Tuning an antibody against an ArsR-type helix-turn-helix protein

A glutamate sits where a helix gives way to a loop in our target, a bacterial HTH arsR-type domain-containing protein. Around it lies a largely polar surface with hydrophobic patches, the site for a designed antibody Fv.

Target: MSTPQPEEIQQVTQMFKMLSDPTRLKILLSLQEGERNVTSIAGEVHMEQSAVSHQLKLLKDNRIIKSERQGKTILYSLDDKHVVDILQKTFEHIHHR

Starting antibody: VH: EVKLLESGPGLVQPSQTLSLTCTVSGFPPFGLSASWVRQPPGKGLEWIAAILVLGDEDYNSALKSRLSINRDTSKSQVFLKMNSLQTEDTAIYFCTRRGRETNGDYWGPGTMVTVSS VL: DIQMTQSPPSLSASLGDKVTITCQASQDIGDQLAWYQQKPGKAPRQLIRYASILVLGTPSRFSGSGSGRDFSFSISNVASEDIASYYCLQDLSGWTFGAGTKLEIK

Modelled complex:
Amino acid sequence: MSTPQPEEIQQVTQMFKMLSDPTRLKILLSLQEGERNVTSIAGEVHMEQSAVSHQLKLLKDNRIIKSERQGKTILYSLDDKHVVDILQKTFEHIHHR
Amino acid sequence: EVKLLESGPGLVQPSQTLSLTCTVSGFPPFGLSASWVRQPPGKGLEWIAAILVLGDEDYNSALKSRLSINRDTSKSQVFLKMNSLQTEDTAIYFCTRRGRETNGDYWGPGTMVTVSS
Amino acid sequence: DIQMTQSPPSLSASLGDKVTITCQASQDIGDQLAWYQQKPGKAPRQLIRYASILVLGTPSRFSGSGSGRDFSFSISNVASEDIASYYCLQDLSGWTFGAGTKLEIK
């Protein structure tokens, strides 16, 4: 078992900070079902597009999500399988009684 | 691989309540969203209701007074209830949900509901 | 509520033709429009999302364009397997399908 480096501790801490916001969590749940553009995310979570766009920038800057341009739109998705697994395990934990 | 399967009563009488179940497999149910769409024989597609990622409900305004949509995330199921059935409610009922990947959205095969005496 | 006006209600085409179907939204829906194909007895299949992006597996002879309120869908080089009904869908606010266009091959 290797000891985490100081920058890894900071990265993990920042990831949990990003996940601790209800608005960002709603967006991440929408993206768990598949890739979406900002308008689609806003509709799914009942939020204004500008608010969603701001949160997407924060999530992308922190490597929680990624984006890809397709045609005239940008599609967002969870950065990788591990982000998906973290969300799933967290909800499994909550449902465990 | 995500799959959807509708189940329902087949034949119901007018004035009764329709209960439909959509069972989703192949993806964990956390944040499960789905829509119900119906199609009367020989006619077009009509959206009925949706349950959104966080459980918010959205209904076709013309049908809203007769509808409720619910889900049980632990069973990966979405339920549609429609009260006061009439013969005009005879249709194939589909459930559908947004696609995770490249093949667009997912649709069940549909279940036929006939409202007749 | 957002209304979707789809035209024409039916088309008859020869193999190899180009056909075009249109949808007009009652208000600006940006790019929140999809196109569906439905063969008799089958569930609808999404061909295009975000007005112009082909879903994987959609043949390149299918195309979509438009934004805002006016949208079009085209099939170039129509083939016999394209016999189906076609629907637009807005999903910006609730869902609204167009009335559909039935494509027949002569």

Every structure and outcome here was computed, and none was measured at the bench. Antibody residues carry H: (heavy) or L: (light), and target residues have no prefix. Numbering runs sequentially along each chain.

That glutamate, E33, initially met H:S33, H:R97 and H:R100. The heavy chain also covered neighboring helices, while the light chain gathered around loop residue N37. Each candidate was made from the best design so far, called the template.

1. The first candidate combined H:F27Y and H:D56E. H:F27 had no steady target contact, and H:D56 rested against the target's H46. The variant was predicted to perform on par with the template, which was kept. H:Y27 stayed unengaged, while the longer H:E56 hydrogen-bonded to H46. That bond, even with extra packing nearby, brought no net gain.

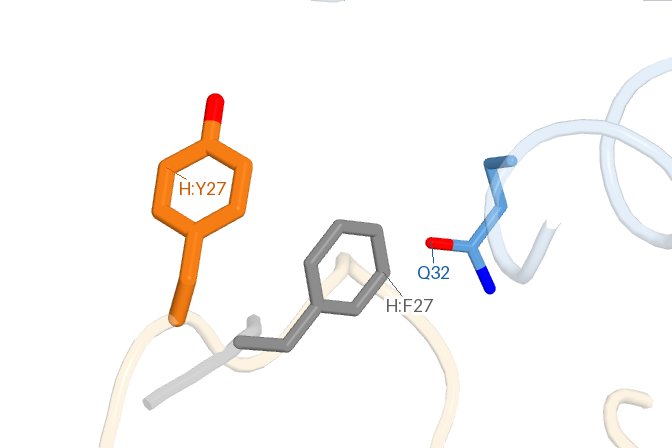
H:F27Y near Q32, with the old side chain in gray, the new one in orange and the target in blue. These views use one predicted model apiece and draw its polar contacts as dashes; a bond that most other predictions lack is treated as absent in the text.

2. L:Y50P replaced a CDR-L2 tyrosine that lay against N37, S40 and L75 and hydrogen-bonded to the N37 backbone. The antibody bearing it was expected to stick far worse than the template. No reliable pose emerged. Proline lacks both the aromatic ring and the hydroxyl, and may also have distorted the loop.

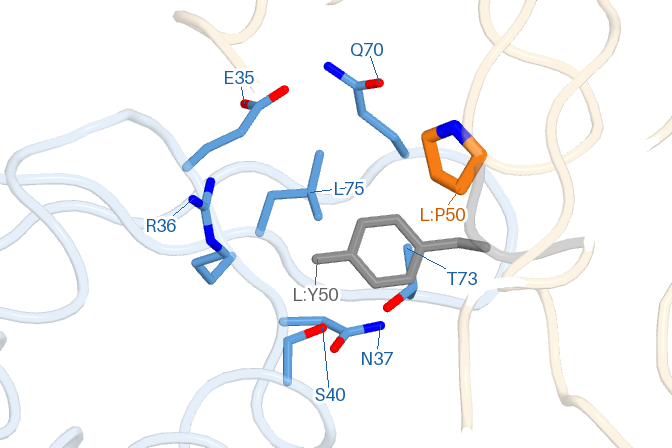
L:Y50P with target residues including N37, S40 and L75.

3. H:F30L shrank a CDR-H1 residue whose ring covered Q88, F91, E92 and H95 and whose backbone bonded to Q32. The computed effect was neutral, and the template stood. Leucine kept the bond and the Q88 and F91 contacts, suggesting that the reach to E92 and H95 mattered little.

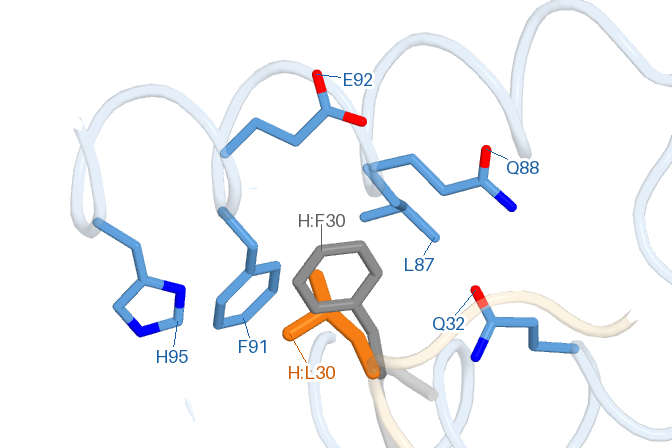
H:F30L beside the target's Q32, Q88, F91, E92 and H95.

4. L:Q32D altered a CDR-L1 glutamine that hydrogen-bonded to N37 and touched T39. Against the target, this variant was predicted to perform far worse than the template. Its placement was uncertain. Aspartate is shorter, charged and unable to donate a side-chain hydrogen bond, so it plausibly suited N37 poorly.

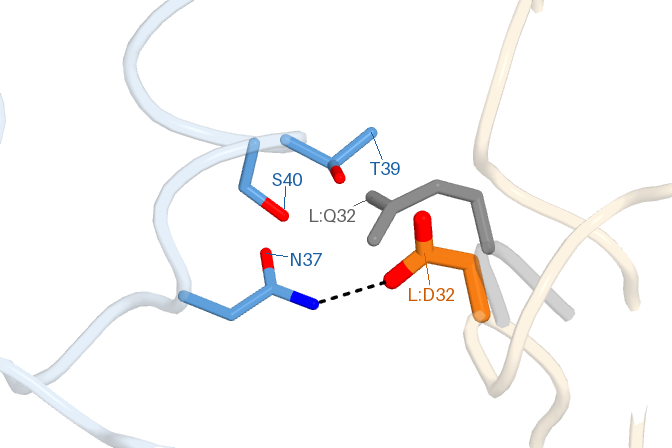
L:Q32D with the target's N37, T39 and S40.

5. H:P28T came with H:R100L. The proline had leaned on Q88, and the CDR-H3 arginine had met E33 through packing and a bond between backbones. With both changes, the antibody was expected to stick worse than the template. It could not be placed confidently, so contacts offered no explanation, and neither change could be singled out.

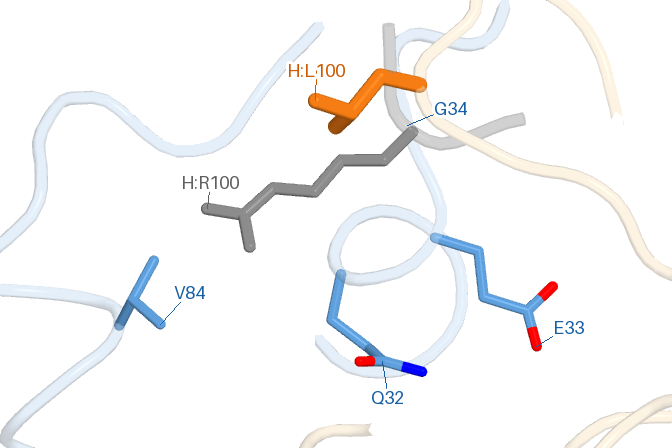
H:R100L near the target's Q32, E33, G34 and V84.

6. L:Q32F put an aromatic ring in place of the glutamine touching N37 and T39. The prediction was strongly unfavorable. No dependable pose was found. With both aspartate and phenylalanine faring badly, this position seemed to need glutamine's combination of reach and neutral hydrogen bonding.

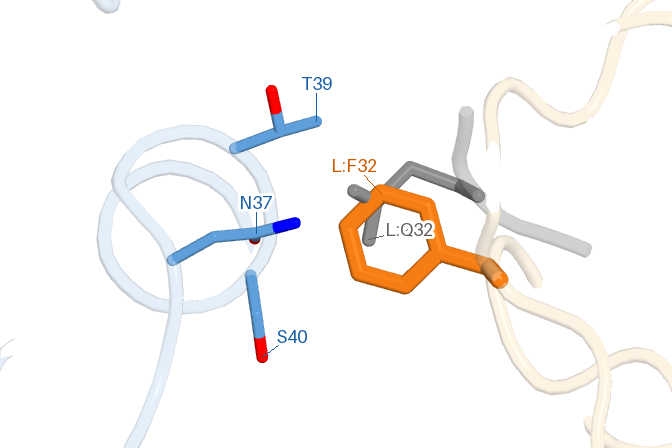
L:Q32F with the target's N37, T39 and S40.

7. H:V53G was paired with H:R98Y. The valine had touched L29 and S30. The arginine had hydrogen-bonded to S40, formed a salt bridge with E44 and pressed against the like-charged R36. The variant was predicted to perform worse than the template. H:G53 made a backbone bond to E33 and H:Y98 lay against R36, but other backbone bonds to Q32 and E33 disappeared. Losing valine's hydrophobic surface or arginine's polar links could have contributed.

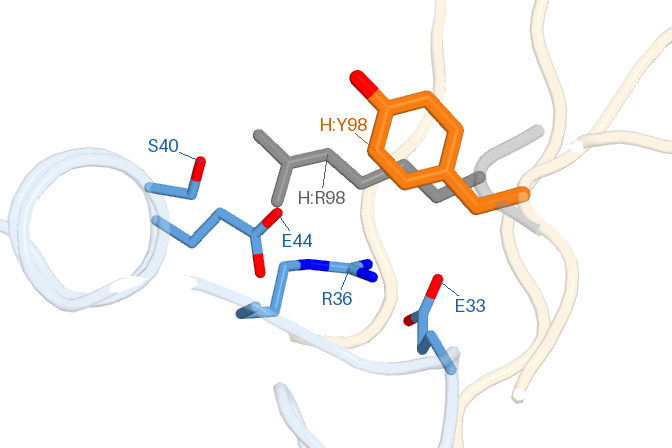
H:R98Y among the target's E33, R36, S40 and E44.

8. L:G30Q added a side chain at a CDR-L1 glycine with no steady target contact. The antibody bearing it was expected to stick better, and it became the template. Glutamine hydrogen-bonded to T39 and Q49. Reaching these polar helix residues probably outweighed small losses in the heavy chain, including the H:F30 backbone bond to Q32.

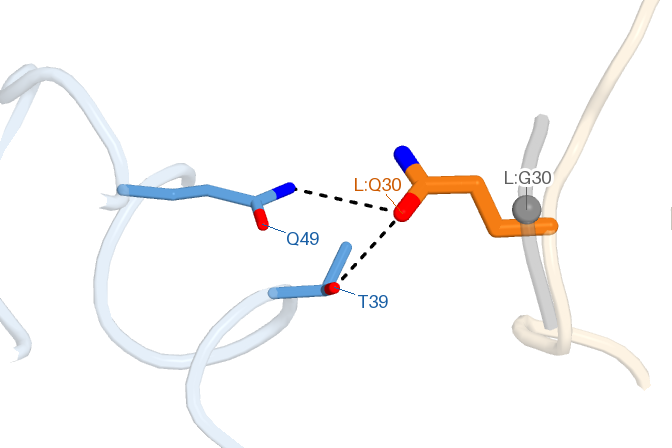
L:G30Q with the target's T39 and Q49.

9. L:Y50N replaced the tyrosine, which now lay against R36, N37 and L75 and still bonded to the N37 backbone. The computed effect was strongly unfavorable. Asparagine only grazed N37 and L75, suggesting that a small polar group could not fill the ring's place.

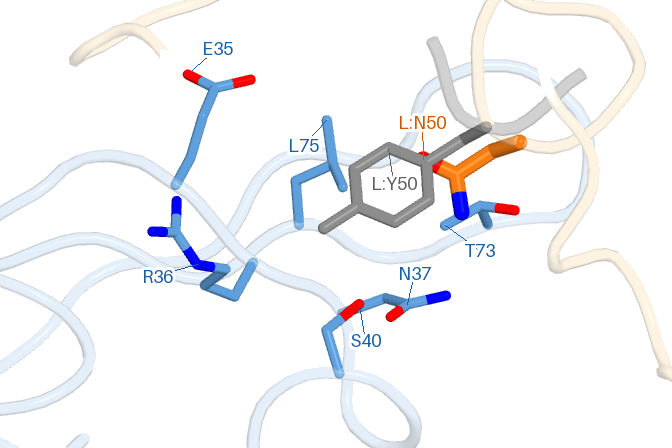
L:Y50N with target residues including R36, N37 and L75.

10. L:R49E reversed the charge of a framework arginine that rested on E35 and formed a salt bridge with it. This variant was predicted to perform worse than the template. The glutamate made no lasting target contact, plausibly because E35 repelled it.

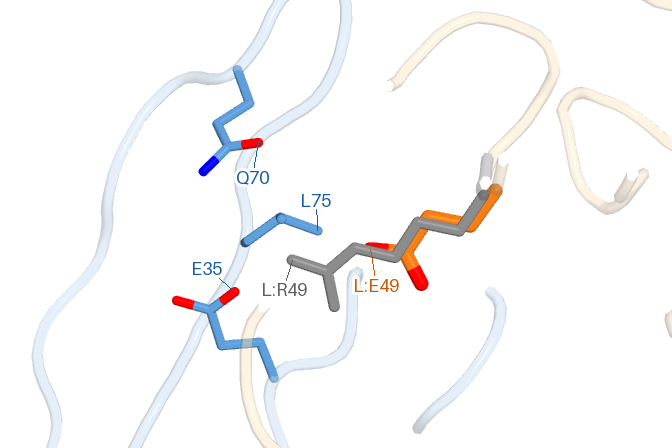
L:R49E near the target's E35, Q70 and L75.

11. H:G99R enlarged a CDR-H3 glycine that just brushed E33 and G34. The antibody bearing it was expected to stick about as well as the template, which was kept. Arginine settled against E33 without forming a salt bridge, perhaps explaining why the opposite charge added little.

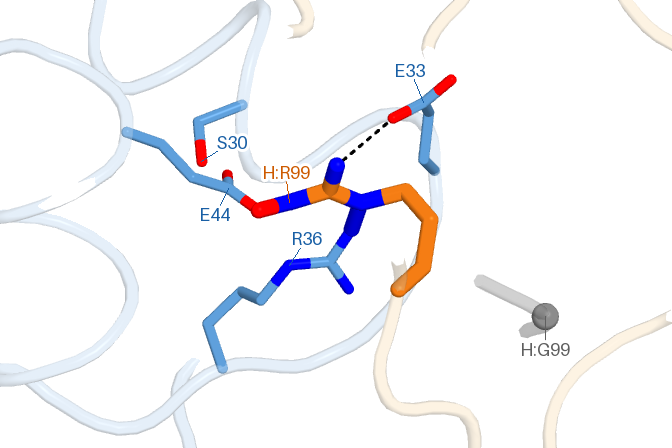
H:G99R near the target's S30, E33, R36 and E44, with the old antibody laid onto the new pose.

12. L:Y50M put a flexible hydrophobic chain where tyrosine met R36, N37 and L75. The prediction was strongly unfavorable. Methionine still touched N37 and L75, but the R36 contact and backbone bond vanished, as did the salt bridge from L:R49 to E35. Taken with proline and asparagine, this pointed to a need for tyrosine's broad ring, and possibly its hydroxyl.

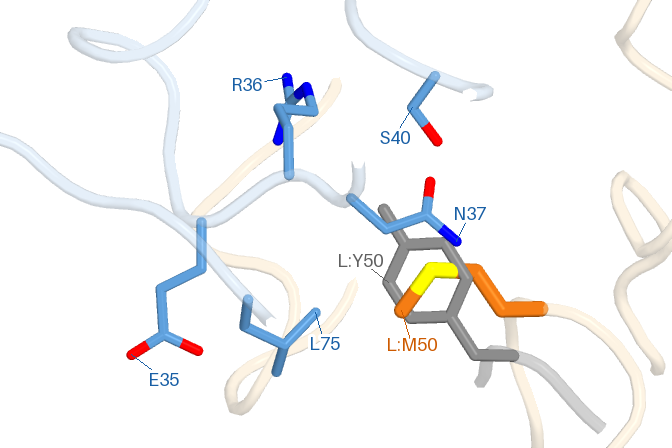
L:Y50M with the target's E35, R36, N37, S40 and L75.

13. L:Q30 stayed in place as H:L52N replaced a CDR-H2 leucine that by now only skimmed E44. The variant was predicted to perform better and became the template. Asparagine made fuller contact with E44, and its amide was probably a more suitable neighbor for that acidic residue than a hydrocarbon was.

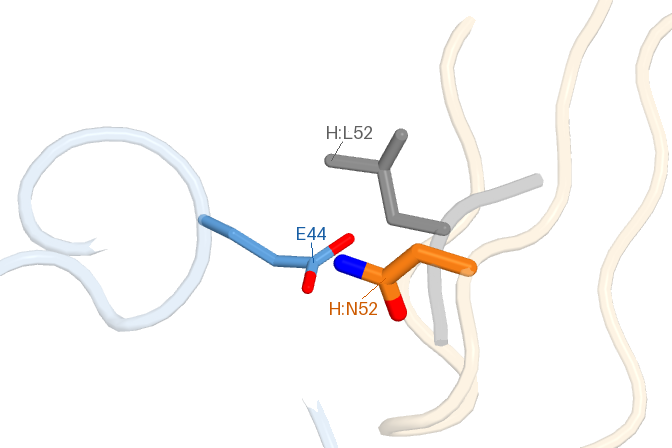
H:L52N beside the target's E44.

14. H:G31F added a ring at a CDR-H1 glycine that lightly touched Q32. The antibody bearing it was expected to stick about as well as the template, so glycine stayed. Phenylalanine reached F91 and its backbone bonded to Q32. These added contacts left the lack of gain unexplained.

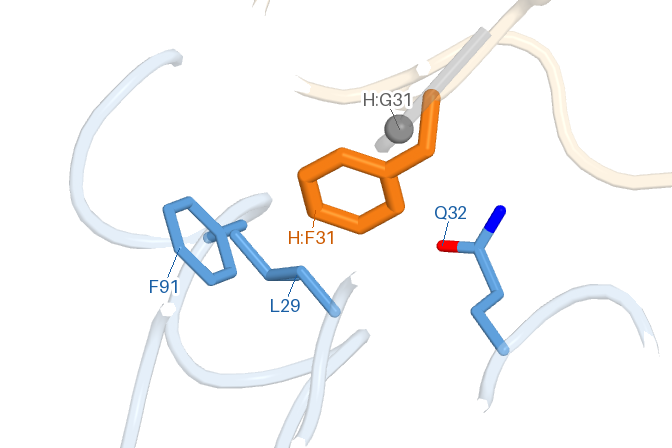
H:G31F with the target's L29, Q32 and F91.

15. H:R97K and H:R98Y changed adjacent CDR-H3 arginines. H:R97 had formed a salt bridge with E33, while H:R98 now touched E33 and the positive R36. The computed effect was favorable, and the candidate became the template. Lysine preserved the bridge, and tyrosine covered E33, G34 and R36 and hydrogen-bonded to the E35 backbone. H:E101 gained bonds to E35 and Q70, though H:N52 lost its packing against E44 and L:R49 its salt bridge. Less repulsion and a closer fit to the loop may have helped. However, H:R98Y was never tried alone and had accompanied a decline when paired with H:V53G, so the credit belonged to the pair.

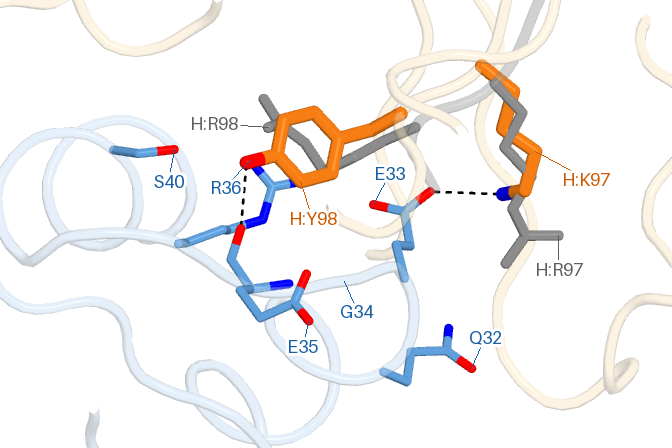
H:R97K and H:R98Y with target residues including E33, G34, E35 and R36.

The best design carried L:G30Q, H:L52N, H:R97K and H:R98Y. It was predicted to bind far better than the starting antibody, with a confidently modelled interface.

Final antibody: VH: EVKLLESGPGLVQPSQTLSLTCTVSGFPPFGLSASWVRQPPGKGLEWIAAINVLGDEDYNSALKSRLSINRDTSKSQVFLKMNSLQTEDTAIYFCTKYGRETNGDYWGPGTMVTVSS VL: DIQMTQSPPSLSASLGDKVTITCQASQDIQDQLAWYQQKPGKAPRQLIRYASILVLGTPSRFSGSGSGRDFSFSISNVASEDIASYYCLQDLSGWTFGAGTKLEIK

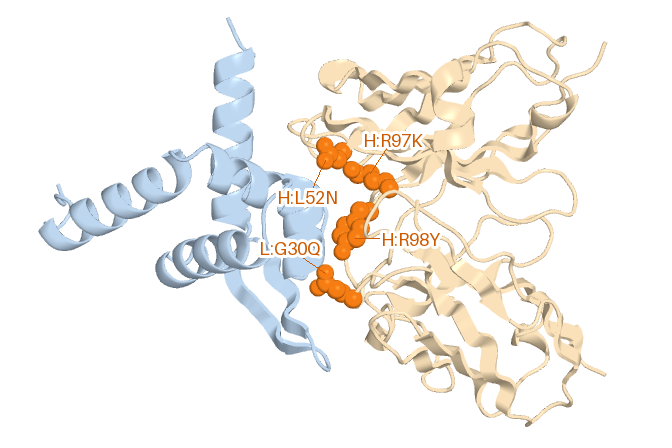
The final complex, with the target in pale blue, the antibody in pale orange and changed side chains as orange spheres.

On the light chain, the predictions favored tyrosine at L:50 against N37, S40 and L75, glutamine at L:32 bonding to N37, and glutamine at L:30 reaching T39 and Q49. On the heavy chain, they favored a small amide at H:52, which ended up bonded to the E44 backbone, and lysine at H:97 together with tyrosine at H:98 along E33 through R36. H:S33 also bonded to E33, while hydrophobic H:F30, H:V53 and H:L54 covered the helices around L29 and F91, with leucine tolerated at H:30.

The predictions argued most strongly against replacing L:Y50 or L:Q32, and also against an acid at L:49 near E35. Extra bulk at H:31 or H:99 added contact without benefit, so a side chain's fit to its neighbors appeared to count for more than its size.